# Mutating a minibinder against a BrnT family toxin

The target, a BrnT family toxin from Cyanophyceae: MELAFEWDKQKAKINQRKHNISFEEASTVFDDPLAVNFDDPDHSTGENRYLIIGLSDQGKFLFVSYTDRDHKIRLISARLVTPKERRYYERENPR

The starting design, an 85-residue minibinder: MSEAERLVEAMARYYEARVAPARELAAEHGIDSSAVGLESRLFQHAFERLLEGGDLPRFLIVFERNLRALREKRREIEAEIARRQ

Co-folded model of the target and the binder:
């Protein structure tokens, strides 16, 4: 099944200004088959939040926060990974 | 279809066959298994891309990682059931 995405347009504008990452690009991280997904341990709203680290179609390693809502992936924020997060991705995808 | 492609498809089916029992176990006890459902959808999406690319080494990494994660989620469900008793 094809993945479906949604997001708040105001949050996307803020994210683009703050991090120079569009949510359109962030969504392409889900096409990285080596992307690493994990639960967000600090969710408190009753709606589960998740994190994905992976390579975008522009060749950037992104850290993307999202929820899963009605079989749509709702993007919350996206930024470049830190060196520690990049090493985590590499550790989860050994040679 | 090559031998490698047959193996990859069998491994993917093995993973998917274990998703429903984990979710059913959680549902029987009122435990949220949304993360298992999401992981299954993401694995299926990744599998389709890896099969298209014919990248067996990459598939083995993804398969082992996802199967490990599914087993961990199953164990978490079982532990929660035990706590409720």
């Amino acid at each position: 099944m094809e993945l479906a995405f949604e997001w708040d347009k105001q949050k996307a504008k803020i994210n683009q200004r703050k991090h120079n990452i569009s949510f359109e690009e962030a969504s392409t991280v889900f096409d990285d088959p080596l992307a690493v997904n994990f639960d967000d341990p600090d969710h408190s709203t009753g709606e589960n939040r998740y994190l994905i680290i992976g390579l975008s179609d522009q060749g950037k390693f992104l850290f993307v926060s999202y929820t899963d809502r009605d079989h749509k992936i709702r993007l919350i924020s996206a930024r470049l990974v830190t060196p520690k997060e990049r090493r985590y991705y590499e550790r989860e995808n050994p040679r | 279809m090559s031998e490698a492609e047959r193996l990859v498809e069998a491994m993917a089916r093995y993973y998917e066959a274990r998703v429903a029992p984990a979710r059913e176990l959680a549902a029987e006890h009122g435990i949220d298994s949304s993360a298992v459902g999401l992981e299954s959808r993401l694995f299926q999406h990744a599998f389709e891309r890896l099969l298209e690319g014919g990248d067996l080494p990459r598939f083995l990494i993804v398969f082992e990682r996802n199967l490990r994660a599914l087993r961990e989620k199953r164990r978490e469900i079982e532990a929660e059931i035990a706590r409720r008793q």

All structures and binding outcomes described here came from computation, not from experiment.

## The site

Binder helix 2 lay across the target's strands and neighbouring segments. Its L38 rested against target Y50, Y66 and D68, and its L42 against target L3, F30 and N37, while helix 3 reached target L34 and the C-terminal residues. The site was rich in acidic side chains: binder R41, R49, R68 and K73 formed salt bridges with target D68, D31, E92 and D39, respectively.

Each round mutated the best design so far, called the baseline.

## Round 1: V19A

V19A left predicted binding essentially unchanged and was not kept. Neither valine nor alanine made steady contact with the target from this helix 1 position.

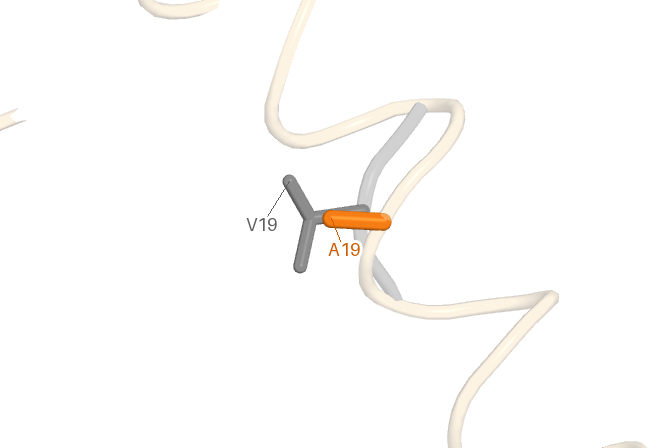
V19A, with no target residue near enough to draw; close-ups show old side chains in gray, new ones in orange and target residues in blue. Each close-up shows one of several predicted models, with close polar atoms joined by dashes; some don't hold up in repeat predictions, and the text doesn't count them.

## Round 2: P21E/S40A

P21E/S40A ranked better and became the baseline. Neither position, in helices 1 and 2 respectively, steadily touched the target before or after. Elsewhere, binder R65 gained a hydrogen bond to the target E92 backbone, and binder E39 no longer sat close to the like-charged target D39, although binder D32 lost its hydrogen bond to target N48. Both substitutions generally favor helices, suggesting an indirect benefit, but neither was tested alone.

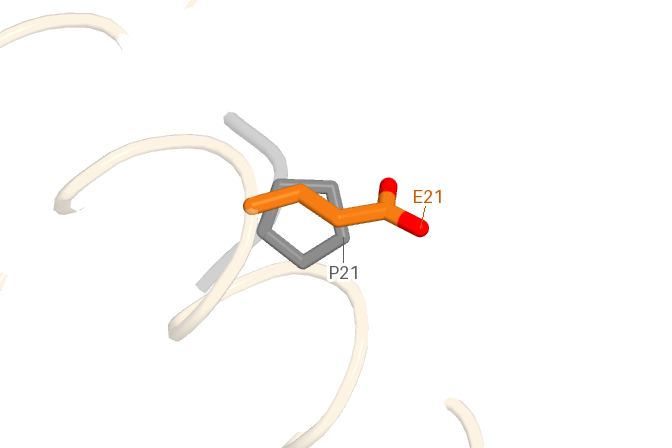
P21E, with no target residue close enough to show.

## Round 3: L38I/L42I

With L38I/L42I in helix 2, predicted binding was weaker, so both leucines stayed. I38 retained contact with target Y50 and D68, and I42 touched target N37 and Y66 in addition to F30. Binder R49 lost target P33, and the E39 approach to target D39 returned. These mixed changes did not clearly explain the result.

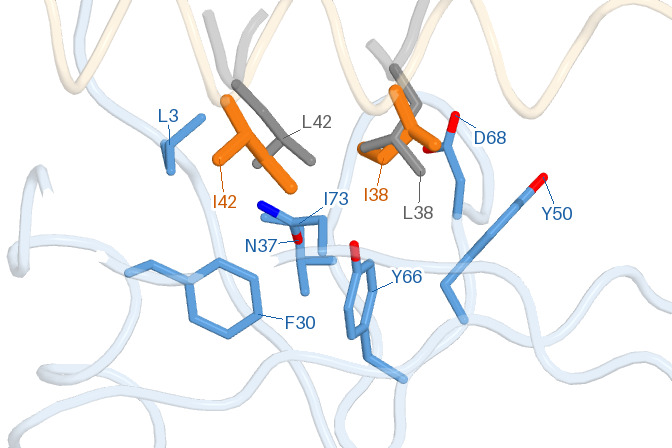
L38I/L42I among target F30, N37, Y50, Y66 and D68.

## Round 4: H45W/A46S

H45W/A46S ranked far worse and was discarded. In helix 2, H45 had touched target L3 and hydrogen-bonded to D31 and the M1 backbone. Tryptophan covered more of the target's N-terminus but exchanged the M1 bond for one to the F30 backbone. Serine only grazed target P33, where alanine had packed, and binder R49 lost both P33 and its salt bridge to target D31. The bulky ring, the polar serine or both may have disturbed this patch.

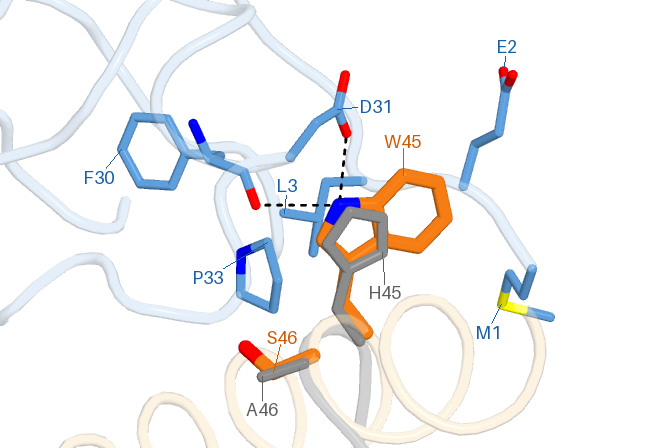
H45W/A46S with target M1, E2, L3, F30, D31 and P33.

## Round 5: S34L

S34L was predicted to weaken binding and was dropped. Serine and leucine alike only brushed target D68 from the start of helix 2, so the contacts offered no explanation. Possibly a hydrophobic side chain was poorly suited to these polar surroundings.

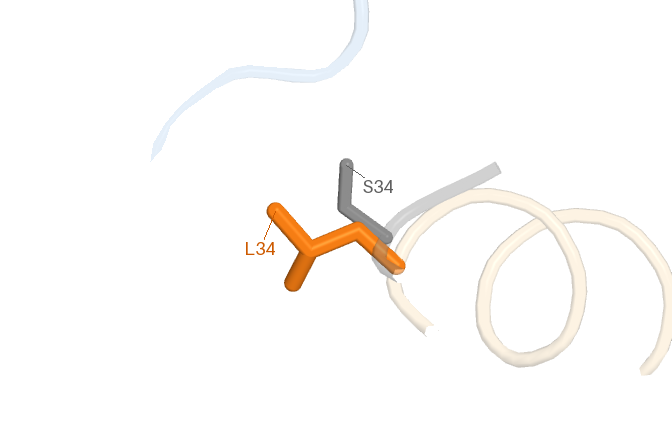
S34L, with no target residue within drawing distance.

## Round 6: L42F/E48R

Predicted binding was greatly reduced by L42F/E48R, and the baseline stood. In helix 2, L42 had contacted target F30, and E48 had hydrogen-bonded to the target M1 backbone. The mutant could not be placed reliably on the target, leaving its contacts unknown. Crowding by the aromatic ring and the charge reversal were both plausible causes.

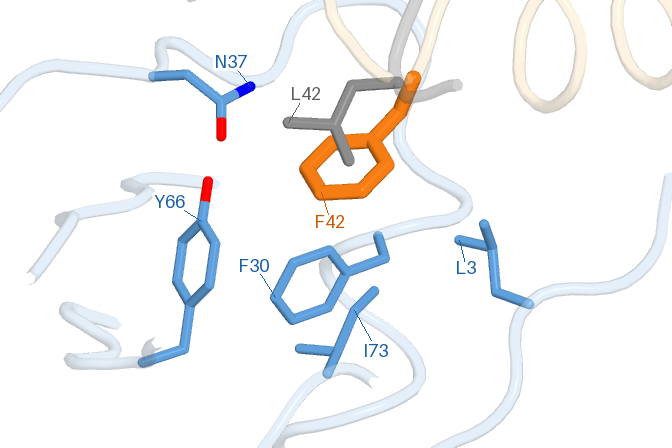
L42F with target L3, F30, N37, Y66 and I73.

## Round 7: A35S/L38V

The A35S/L38V design was predicted to bind more tightly and was carried forward. In helix 2, S35 settled against target Y50, which alanine had only skimmed in the baseline. V38 kept leucine's contacts with target Y50 and D68 and added Y66, while binder D32 regained its bond to target N48. A shorter residue at 38 may have let the helix sit closer, though the two mutations were not separated.

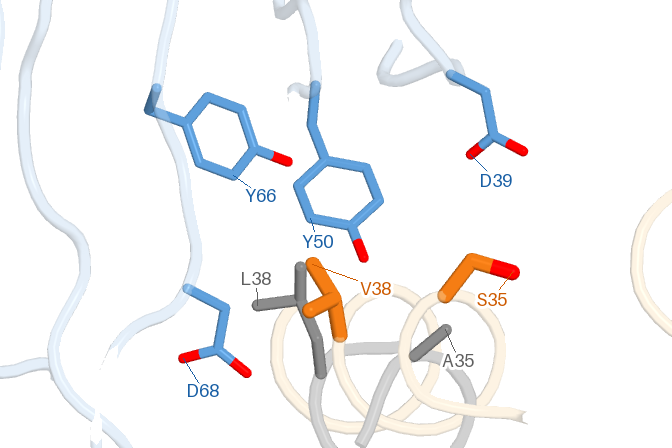
A35S/L38V facing target D39, Y50, Y66 and D68.

## Round 8: D32A/R68L

D32A/R68L ranked worse and was rejected. Loop residue 32 lost its hydrogen bond to target N48, and residue 68 in helix 3 lost its salt bridge to target E92. Neither nonpolar replacement found a steady partner, so either loss could have mattered.

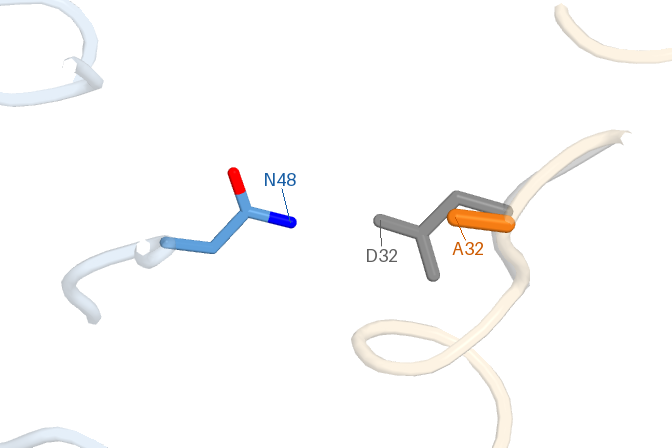
D32A beside target N48.

## Round 9: S34Q

S34Q improved predicted binding and joined the baseline. Serine had scarcely reached target N48 and Y50. Glutamine hydrogen-bonded to both and to the D68 backbone, and also packed against Y50 and D68. Its longer reach and polar amide probably worked together, since leucine had added size without benefit on an earlier baseline.

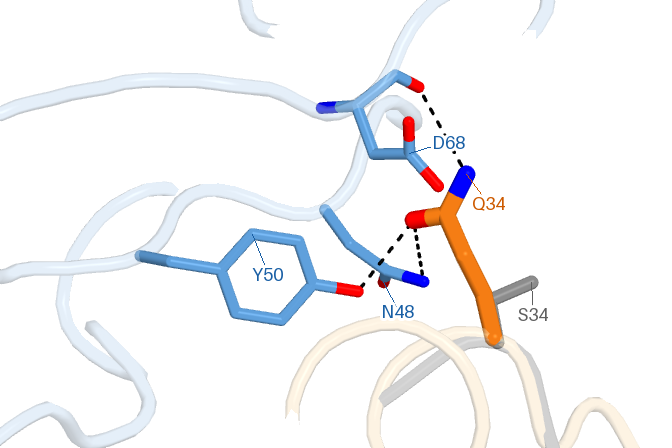
S34Q with target N48, Y50 and D68.

## Round 10: R49M

R49M ranked about the same, so arginine remained in helix 2. Methionine still lay against target D31 but lacked arginine's hydrogen bond to that residue's backbone. The starting salt bridge was already absent in this baseline, which may explain why the charge was dispensable.

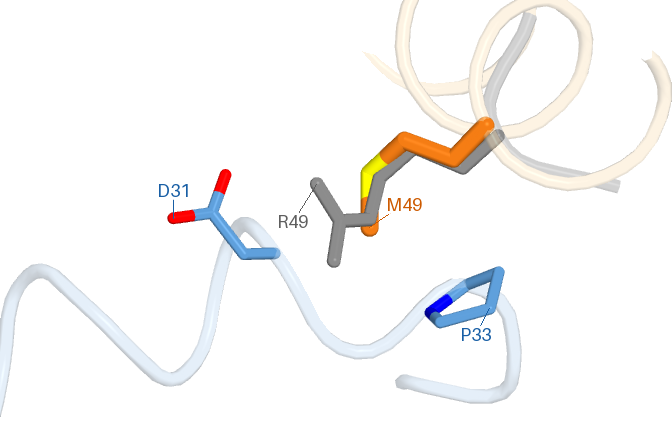
R49M near target D31 and P33.

## Round 11: Q34S/Q44G

Q34S/Q44G was predicted to bind more weakly and was set aside. Restoring serine removed the hydrogen bonds to target N48, Y50 and D68, while glycine, further along helix 2, gave up most of the contact with target M1. Given round 9, the loss of Q34 was the likelier cause.

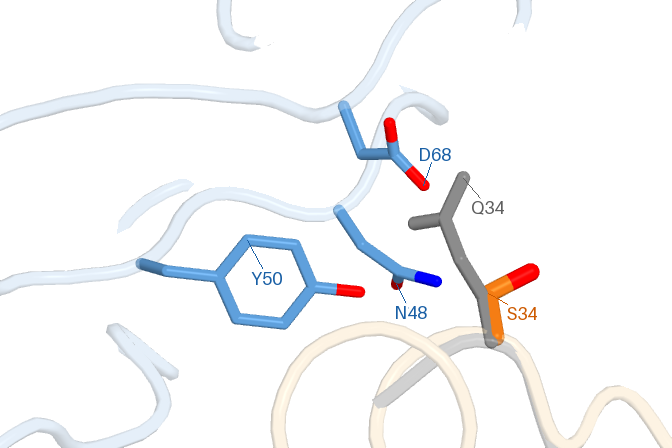
Q34S with target N48, Y50 and D68.

## Round 12: I61H

Predicted binding held level with I61H, which was not adopted. In helix 3, histidine traded isoleucine's packing against target P94 for hydrogen bonds to N93 and the E92 backbone. Binder R65 meanwhile lost its contacts with target E92, so gains and losses may have cancelled.

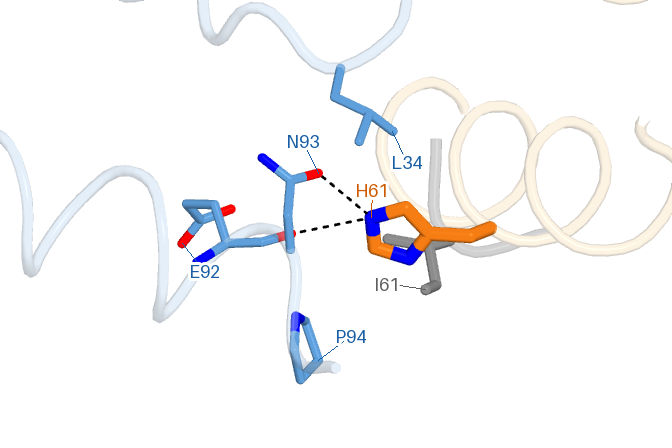
I61H among target L34, E92, N93 and P94.

## Round 13: L56Y

L56Y made no clear difference to predicted binding, and leucine stayed. This helix 3 position had no lasting target contact with either side chain.

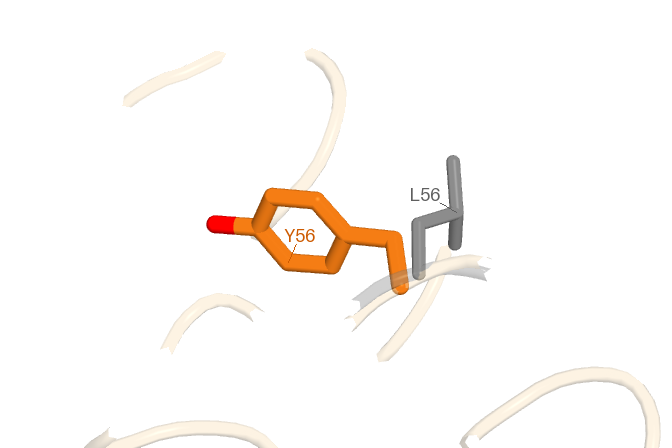
L56Y, with no target residue near enough to appear.

## Round 14: Q44G

Alone, Q44G ranked level with the baseline and was not retained. Contact with target M1 again faded, and binder I61 lost target P94, at little apparent cost. This supported Q34S as the main source of the decline in round 11.

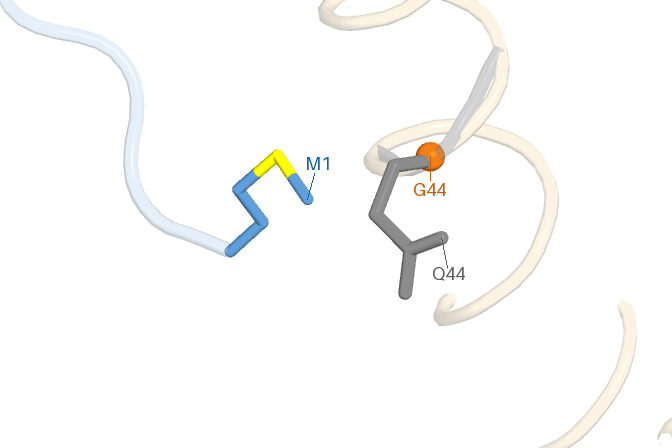
Q44G beside target M1.

## Round 15: I61F

I61F reduced predicted binding, so isoleucine was kept. Phenylalanine touched target L34 and N93 as well as P94, but target E92 lost its backbone hydrogen bond from binder R65 and its salt bridge with binder R68. Histidine had spared that salt bridge, suggesting that the larger ring cost more by disturbing both arginines.

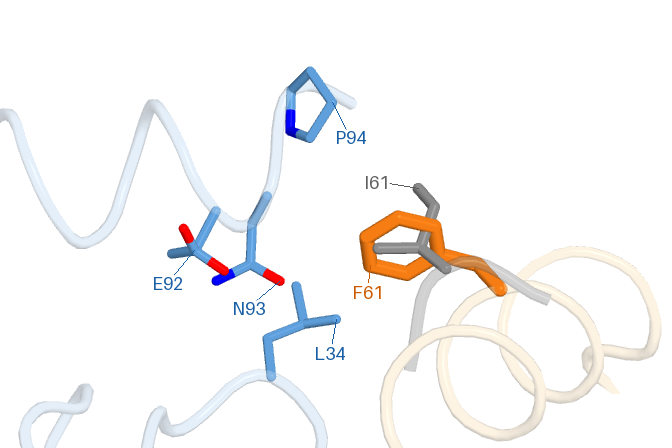
I61F among target L34, E92, N93 and P94.

## Round 16: K73H

With K73H, predicted binding was about unchanged, and the baseline stood. Lysine in helix 3 had formed a salt bridge with target D39, which histidine hardly reached, and binder S35 also lost its packing against target Y50. The salt bridge apparently contributed little.

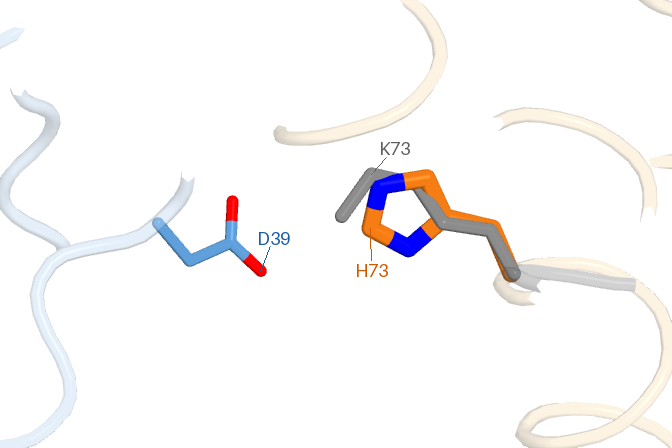
K73H near target D39.

## The final design

The best design carried P21E/S34Q/A35S/L38V/S40A. It ranked far better than the start, and its interface was predicted with confidence.

Its sequence: MSEAERLVEAMARYYEARVAEARELAAEHGIDSQSVGVEARLFQHAFERLLEGGDLPRFLIVFERNLRALREKRREIEAEIARRQ

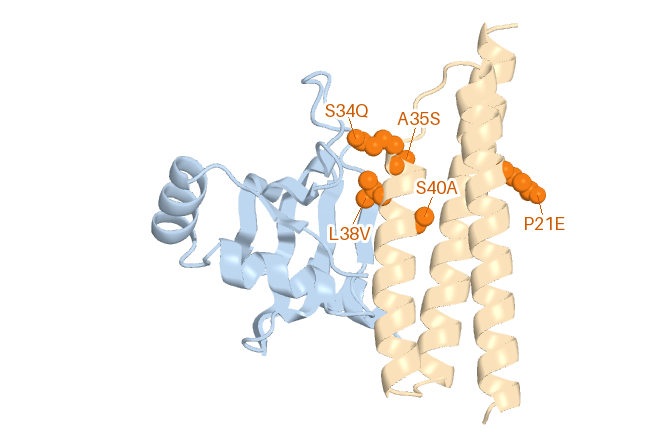
The final complex, with the target pale blue, the binder pale orange and the mutated side chains as orange spheres.

## What this target wants from a binder

The predictions favored a helix fitted closely to the target's strands. At binder position 34, glutamine outranked serine, probably by linking target N48, Y50 and D68, whereas leucine ranked below serine. Compact S35 and V38 were favored as a pair against target Y50, as were the helix-friendly E21 and A40 outside the contact surface.

The best model also retained binder L42 against target F30, H45 bonded to target D31, and the small A46 against target P33. Around these, binder D32 bonded to target N48, R41 paired with target D68, and R65 and R68 engaged target E92. Binder positions 19, 44, 49, 56 and 73 tolerated the substitutions tried.

The predictions disfavored phenylalanine at 61, paired isoleucines at 38 and 42, and removing D32 and R68 together. The largest losses came with bulkier aromatics at 42 or 45, although each was accompanied by a second mutation. Overall, the predictions favored side chains that reached polar partners without disrupting neighbouring contacts.